# Nanobody design against a Pseudomonas CVNH domain-containing protein

The target is a CVNH domain-containing protein from Pseudomonas: MRVSGVTRAIGFLLFLNGAALLAEQDCLSMWQQNPVSKSCKAYVRAAAPDQITPMLVDLENGQCRITLTCENWYGGGIPNLSRDIEKAELANVHNCNGELQVGPC

The starting nanobody, numbered sequentially along its chain, is: QVQLVESGGGLVQAGGSLRLSCAASERIDDDYAMGWFRQAPGKEREFVAAINWLFDSTDYADSVKGRFTISRDNNKNTISLQMNSLKPEDTAVYYCAAKRLVPDLRKEKYYDHWGQGTQVTVSS

A model of the two together, with the target as the first chain:
């Protein structure tokens, strides 16, 4: 009886902790799980190279602000500047000829 | 104001090798593309090879693929073109070109910094 009560409490806490960890993953970590992330790099402004723009910023409304340069089909780099995407949609982001979009091209 | 200076051109016999270099006058940021174009007498300037520094992506014209290798030397703000198995058809003035955030590596219209060129002559 004592072991069953502790096991239930431990099991519930572990489940909540697991769900809470997934719900609170930062935008960068979730983005890095998408293989598309390998085709993109941080954006650096030529006029202000010391002012590094973070690749992904967690917004209070559950969105991610994305600022990245992504490789296109011609070997070029296409800036994607200040794109706000729902955190839950990051896994469905695709690189469409250097432009990021939710959903397939 | 990036300025580009080519070197390493010259006369070489067919089947030989030559290495061109292009040095930038100032540090090149990682989001630059740099490349080589060439112009033979009486012909339009054509794409040879390019590298996108940000992605380490390279592209080659079909006529040079497998014989030419573009590379970069980060310590010297330099790209190089190793040219092997040279043919008389490779005779041209070779130009270095660069621009930040090029949409298509093969298109000369996207490059706005150009060297003055170096002559490569391949004799029979």
């Amino acid at each position: 009886m004592r072991v069953s009560g502790v096991t239930r409490a431990i099991g519930f806490l572990l489940f909540l902790n697991g769900a809470a960890l997934l719900a609170e993953q930062d935008c960068l970590s979730m983005w890095q799980q998408n293989p598309v992330s390998k085709s993109c790099k941080a954006y650096v402004r030529a006029a202000a190279p010391d002012q590094i723009t973070p690749m992904l910023v967690d917004l209070e409304n559950g969105q991610c602000r994305i600022t990245l340069t992504c490789e296109n089909w011609y070997g070029g780099g296409i800036p994607n500047l200040s794109r706000d995407i729902e955190k839950a949609e990051l896994a469905n982001v695709h690189n469409c000829n250097g432009e990021l979009q939710v959903g397939p091209c | 104001q990036v300025q580009l200076v080519e070197s390493g051109g010259g006369l070489v016999q067919a089947g030989g090798s030559l290495r061109l270099s292009c040095a930038a006058s100032e540090r090149i940021d990682d989001d630059y593309a740099m490349g080589w174009f060439r112009q033979a007498p009486g012909k339009e300037r054509e794409f040879v090879a390019a590298i996108n520094w940000l992605f380490d992506s390279t592209d080659y014209a079909d006529s040079v693929k497998g014989r030419f290798t573009i590379s970069r030397d980060n310590n010297k703000n330099t790209i190089s073109l190793q040219m092997n198995s040279l043919k008389p058809e490779d005779t041209a003035v070779y130009y270095c070109a660069a621009k930040r955030l090029v949409p298509d590596l093969r298109k000369e219209k996207y490059y706005d910094h150009w060297g003055q060129g170096t002559q490569v002559t391949v004799s029979s």

All structures and binding effects here are computed predictions, with no experimental measurement behind them.

## Trial 1: L101E, P103K, D104S

With L101E, P103K and D104S in CDR3, predicted binding is much weaker than for the starting design, which stays the template. There, Leu101 grazes target Tyr43, Thr69, Gly77 and Pro79, the Pro103 backbone hydrogen-bonds to target Asn72, and Asp104 rests against target Tyr74. The variant cannot be placed reliably, and no single mutation can be blamed.

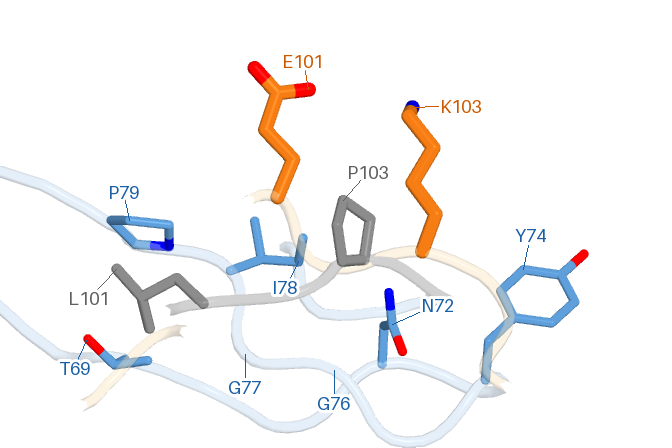
P103K and L101E near target Asn72, Ile78 and Pro79, with old side chains gray, new ones orange and target residues blue. These views use one predicted model apiece and draw its polar contacts as dashes; a bond that most other predictions lack is treated as absent in the text.

## Trial 2: V102L

V102L is expected to hurt binding. In the template, CDR3's Val102 makes a backbone-to-backbone hydrogen bond with Gly77, in a target strand; with leucine, the binding geometry is uncertain. Valine's β-branched side chain favors an extended backbone, so it may support this pairing better.

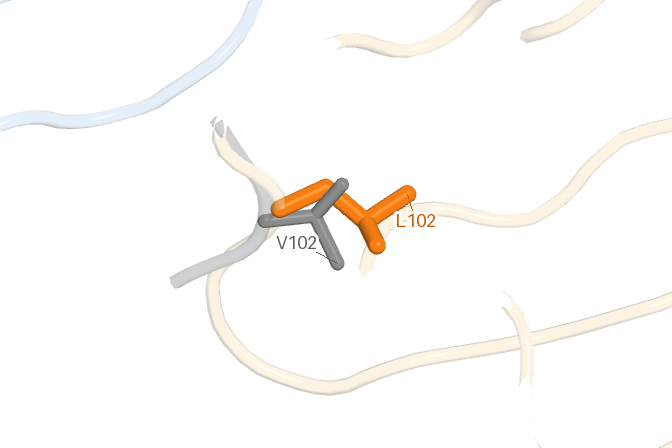
V102L in the binder, with no target residue near enough to be drawn.

## Trial 3: F55N, R100D, D104Q

Combining F55N, R100D and D104Q weakens predicted binding greatly and leaves no dependable pose. The template's Phe55, in CDR2, covers target Ser39 to Lys41 and Thr69 to Glu71. Its Arg100 hydrogen-bonds to the backbone of target Val44 and touches Ala46. A small polar asparagine probably cannot replace the broad phenyl ring, though the other two mutations may contribute.

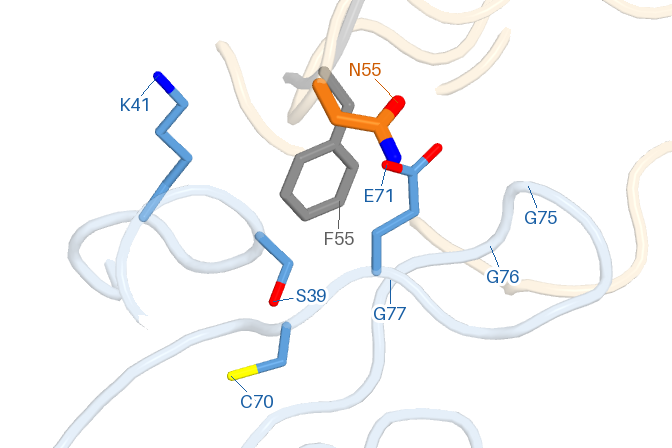
F55N, overlaid on the template's pose, near target Ser39, Lys41, Cys70 and Glu71.

## Trial 4: N52S

Predicted binding is weaker with N52S. Asn52 in CDR2 hydrogen-bonds to the backbone of target Gly75, whereas the serine variant has no well-defined placement. Serine can also form hydrogen bonds, but it may be too short to make this one.

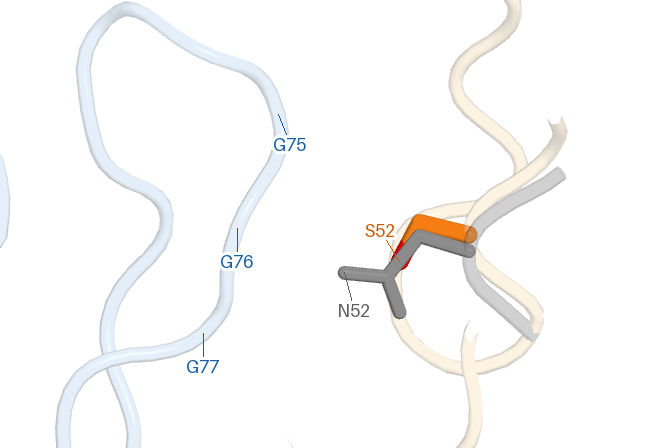
N52S beside target Gly75, Gly76 and Gly77.

## Trial 5: P103H

P103H is expected to hurt binding badly. The binder's Pro103 bonds to target Asn72 through its backbone, and with histidine the complex is no longer modelled with confidence. Histidine keeps the same backbone carbonyl, so the problem may be fitting a rigid aromatic ring here.

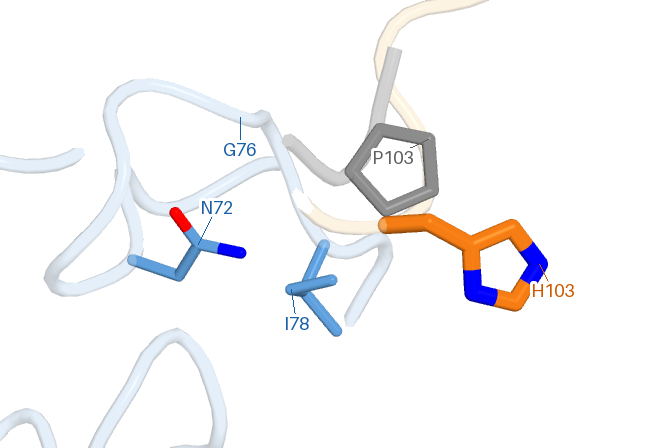
P103H near target Asn72, Gly76 and Ile78.

## Trial 6: K99D, R100Y, L101E

K99D, R100Y and L101E together make predicted binding stronger, and this variant becomes the template. Binder position 99 has no lasting target contact before or after. Tyr100 gives up arginine's contacts with target Val44 and Ala46 and lies against target Arg45. Glu101 settles against target Pro79, which leucine only brushed.

In CDR1, the unchanged Asp29 and Asp31 gain salt bridges to target Arg45. Removing two positive charges and adding two negative ones plausibly makes the binder a better partner for that arginine, although the three mutations cannot be credited separately.

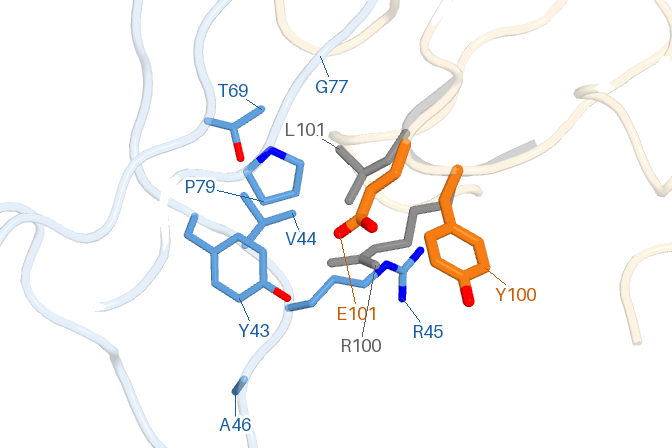
L101E and R100Y near target Val44, Arg45, Ala46 and Pro79.

## Trial 7: D29Y, L54W, P103V

With D29Y, L54W and P103V, predicted binding is far weaker and the binder's position is unresolved. Tyrosine lacks the charge for Asp29's salt bridge to target Arg45. Tryptophan may be too large where Leu54 fits against target Lys41 and Thr69, and valine could disturb the loop at Pro103's bond to target Asn72. Any of these might account for the loss.

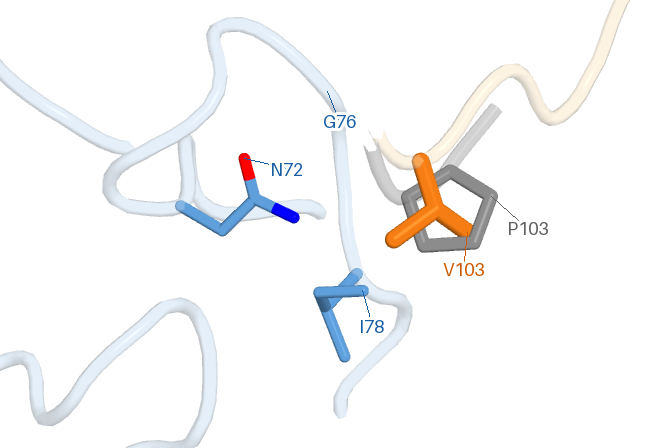
P103V beside target Asn72, Gly76 and Ile78.

## Trial 8: D29W, D104N, L105I

D29W, D104N and L105I are expected to hurt binding substantially. Binder Asn104 still touches target Tyr74, and Ile105 keeps leucine's backbone bond to Tyr74 and its contact with Gly75. The visible damage is at target Arg45. Binder Trp29 lies against target Pro49 instead of forming a salt bridge, and Asp31 and Tyr100 lose their hold on Arg45 too. This points to D29W as the likeliest cause, without isolating it.

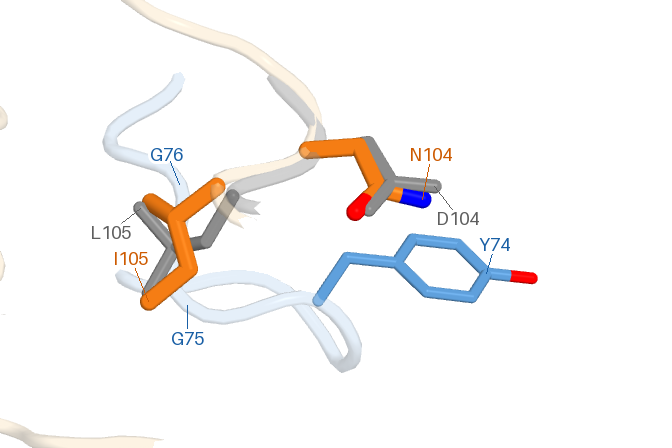
L105I and D104N beside target Tyr74, Gly75 and Gly76.

## Trial 9: D29S, L54Q, F55W

Predicted binding becomes much weaker with D29S, L54Q and F55W, and no reliable arrangement emerges. Ser29 removes a charge that pairs with target Arg45. In CDR2, Gln54 puts a polar amide where leucine meets target Lys41 and Thr69, while Trp55 enlarges the ring lying across the target's two strands. Lost charge and poorer fit are both plausible explanations.

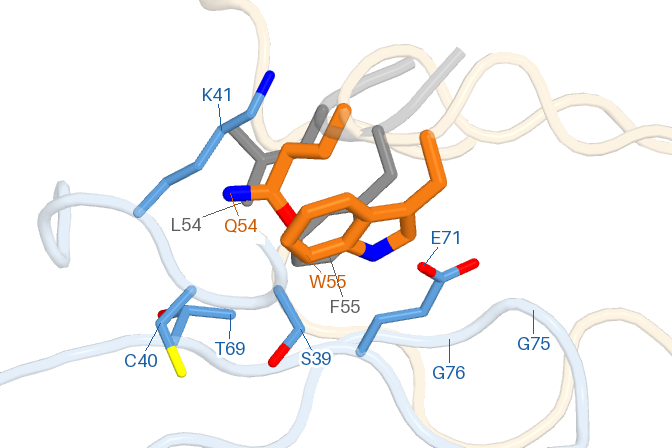
F55W and L54Q near target Cys40, Lys41, Thr69 and Glu71.

## Trial 10: P103K

P103K alone is expected to help binding, and it is carried into the template. The binder's Lys103 keeps the backbone hydrogen bond to target Asn72 and adds contact with target Ile78. Its flexible hydrocarbon stem probably suits that nonpolar side chain better than the ring of histidine would. The same mutation appears in trial 1, on an earlier template and with two others, so a poor combination need not condemn each member.

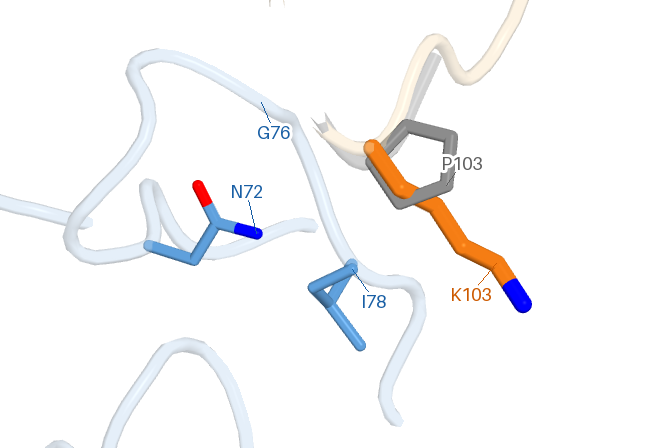
P103K next to target Asn72, Gly76 and Ile78.

## Trial 11: N52D, S57I, L105I

N52D, S57I and L105I leave predicted binding far weaker, with no trustworthy pose. Unlike asparagine, Asp52 has no side-chain donor to offer the backbone of target Gly75. Ile57 lacks the hydroxyl with which serine bonds to target Glu71. These CDR2 changes seem the likelier causes, since Ile105 preserves its local contacts in trial 8.

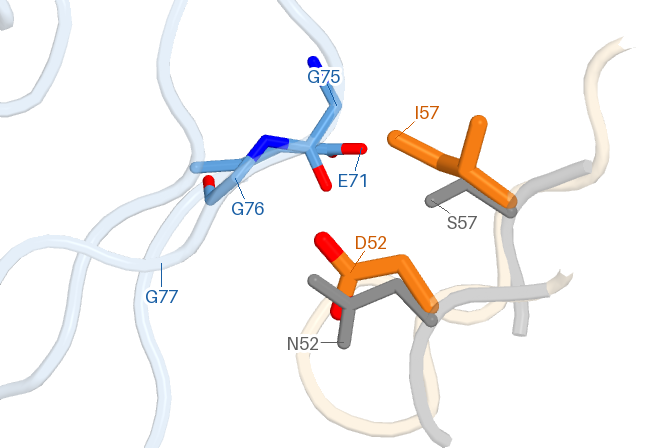
S57I and N52D, overlaid on the template's pose, near target Glu71 and Gly75.

## Trial 12: S57T

S57T leaves predicted binding essentially unchanged, and the template keeps serine. Both binder side chains hydrogen-bond to target Glu71. The hydroxyl appears to be what matters, with threonine's extra methyl group simply tolerated.

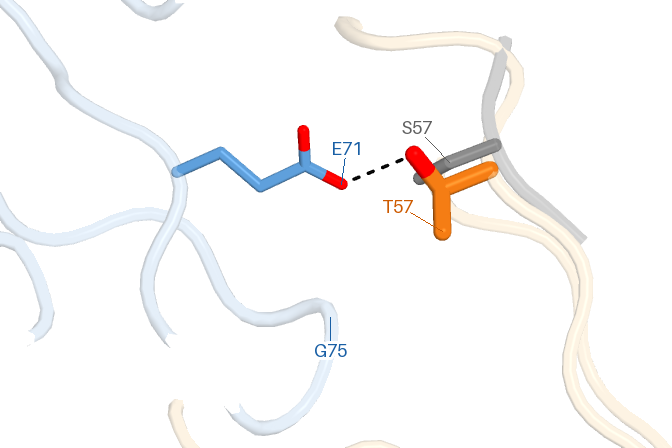
S57T beside target Glu71 and Gly75.

## Trial 13: N52D, S57T, D104E

Together, N52D, S57T and D104E are expected to hurt binding severely, and the docking becomes uncertain. S57T is harmless alone, so suspicion falls on the other two. Asp52 again replaces the amide that bonds to target Gly75, possibly bringing unfavorable charge near target Glu71. Glu104 lengthens the side chain resting on target Tyr74.

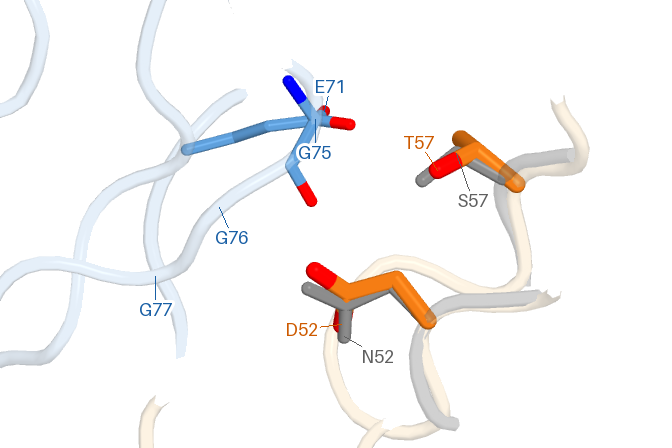
N52D and S57T, overlaid on the template's pose, near target Glu71 and Gly75 to Gly77.

## Trial 14: L105Y

Predicted binding is much weaker with L105Y. In the template, Leu105 pairs its backbone with that of target Tyr74 and sits against target Gly75; the tyrosine variant finds no convincing position. The larger ring may prevent the close approach that backbone pairing requires.

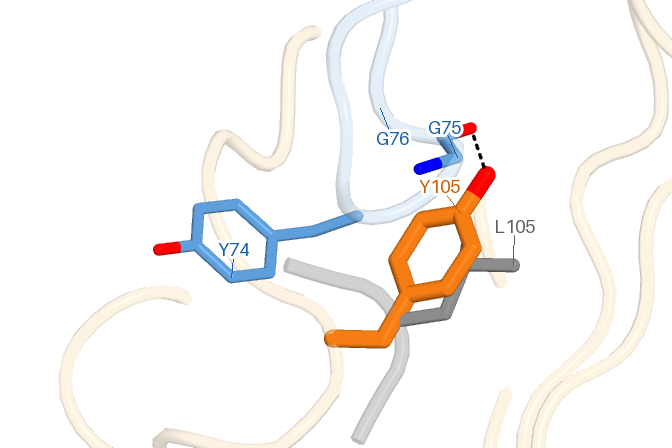
L105Y near target Tyr74, Gly75 and Gly76.

## Trial 15: Y100R, K103P, L105V

Y100R, K103P and L105V weaken predicted binding sharply and leave the interface undefined. The first two restore starting residues, putting a positive charge where Tyr100 meets target Arg45 and removing the lysine that reaches target Ile78. Val105 shortens the side chain over target Gly75. The result fits the earlier gains, but does not separate the three effects.

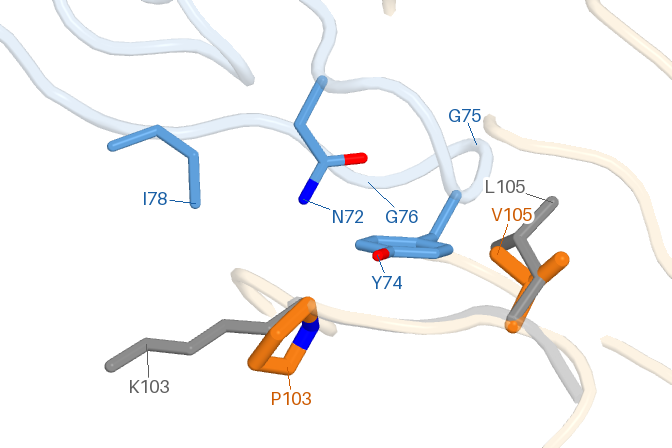
K103P and L105V near target Asn72, Tyr74, Gly75 and Ile78.

## Trial 16: Y32R, Y100L, V102Y

With Y32R, Y100L and V102Y, predicted binding is far weaker and the pose is in doubt. Binder Tyr32 only skims target Arg45, but an arginine there could repel it. Leu100 removes the aromatic ring lying against that same residue, and Tyr102 replaces the valine paired with target Gly77. Each is a possible liability.

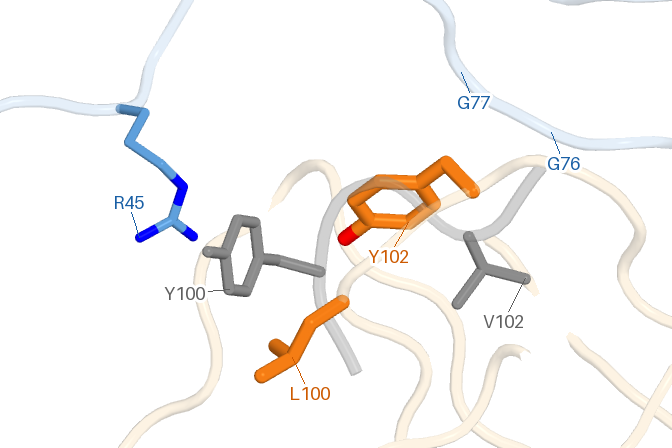
V102Y and Y100L, overlaid on the template's pose, near target Arg45, Gly76 and Gly77.

## Trial 17: W53L, S57T, D112K

W53L, S57T and D112K make predicted binding stronger, and all three are kept. Binder Thr57 retains the hydrogen bond to target Glu71 and now also nestles against it. Positions 53 in CDR2 and 112 in CDR3 make no persistent target contact before or after. Because S57T alone makes no difference, the gain probably involves one or both of them, perhaps through loop shape. The contacts do not settle the cause.

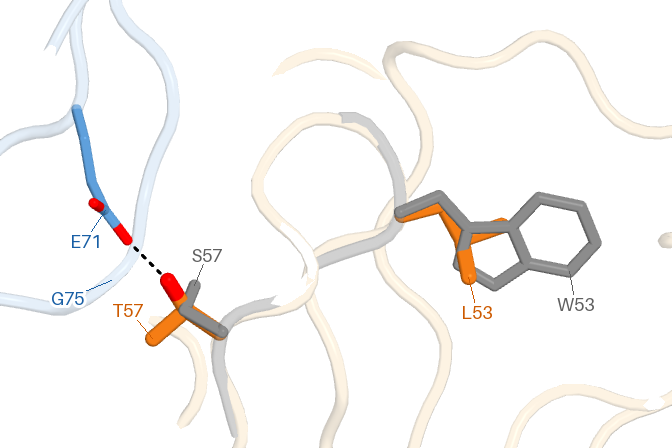
S57T and W53L, with target Glu71 and Gly75.

## The final design

The trial 17 variant is the best overall: QVQLVESGGGLVQAGGSLRLSCAASERIDDDYAMGWFRQAPGKEREFVAAINLLFDTTDYADSVKGRFTISRDNNKNTISLQMNSLKPEDTAVYYCAADYEVKDLRKEKYYKHWGQGTQVTVSS

It carries W53L, S57T, K99D, R100Y, L101E, P103K and D112K. Its predicted binding is much stronger than the starting design's, and its interface is modelled with confidence.

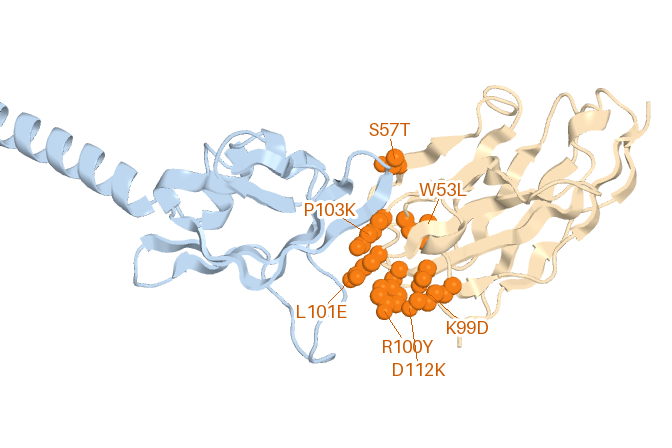
The final complex, with the target pale blue, the binder pale orange and side chains that differ from the start as orange spheres.

## What the predictions favor

Around target Arg45, the predictions favor acidic and aromatic partners: binder Asp29 and Asp31 for salt bridges, and Tyr100 alongside. Every variant that replaces Asp29 or adds positive charge near Arg45 fares poorly, though always with other mutations present.

From target Asn72 to Pro79, CDR3 relies on backbone hydrogen bonds at binder positions 102, 103 and 105. The favored side chains are a compact valine at 102, a flexible lysine at 103 to reach target Ile78, and leucine at 105. V102L, P103H and L105Y each weaken predicted binding alone and are best avoided. Binder Glu101 and Asp104 supply contacts with target Pro79 and Tyr74, but neither is tested in isolation.

In CDR2, the predictions favor hydrophobic Leu54 and Phe55 across the target's strands at Lys41 and Thr69, although replacements there are tried only in combination. Binder position 52 prefers asparagine's amide for the backbone of target Gly75, rather than serine or, less certainly, aspartate. Position 57 suits a small hydroxyl side chain, serine or threonine, to bond with target Glu71.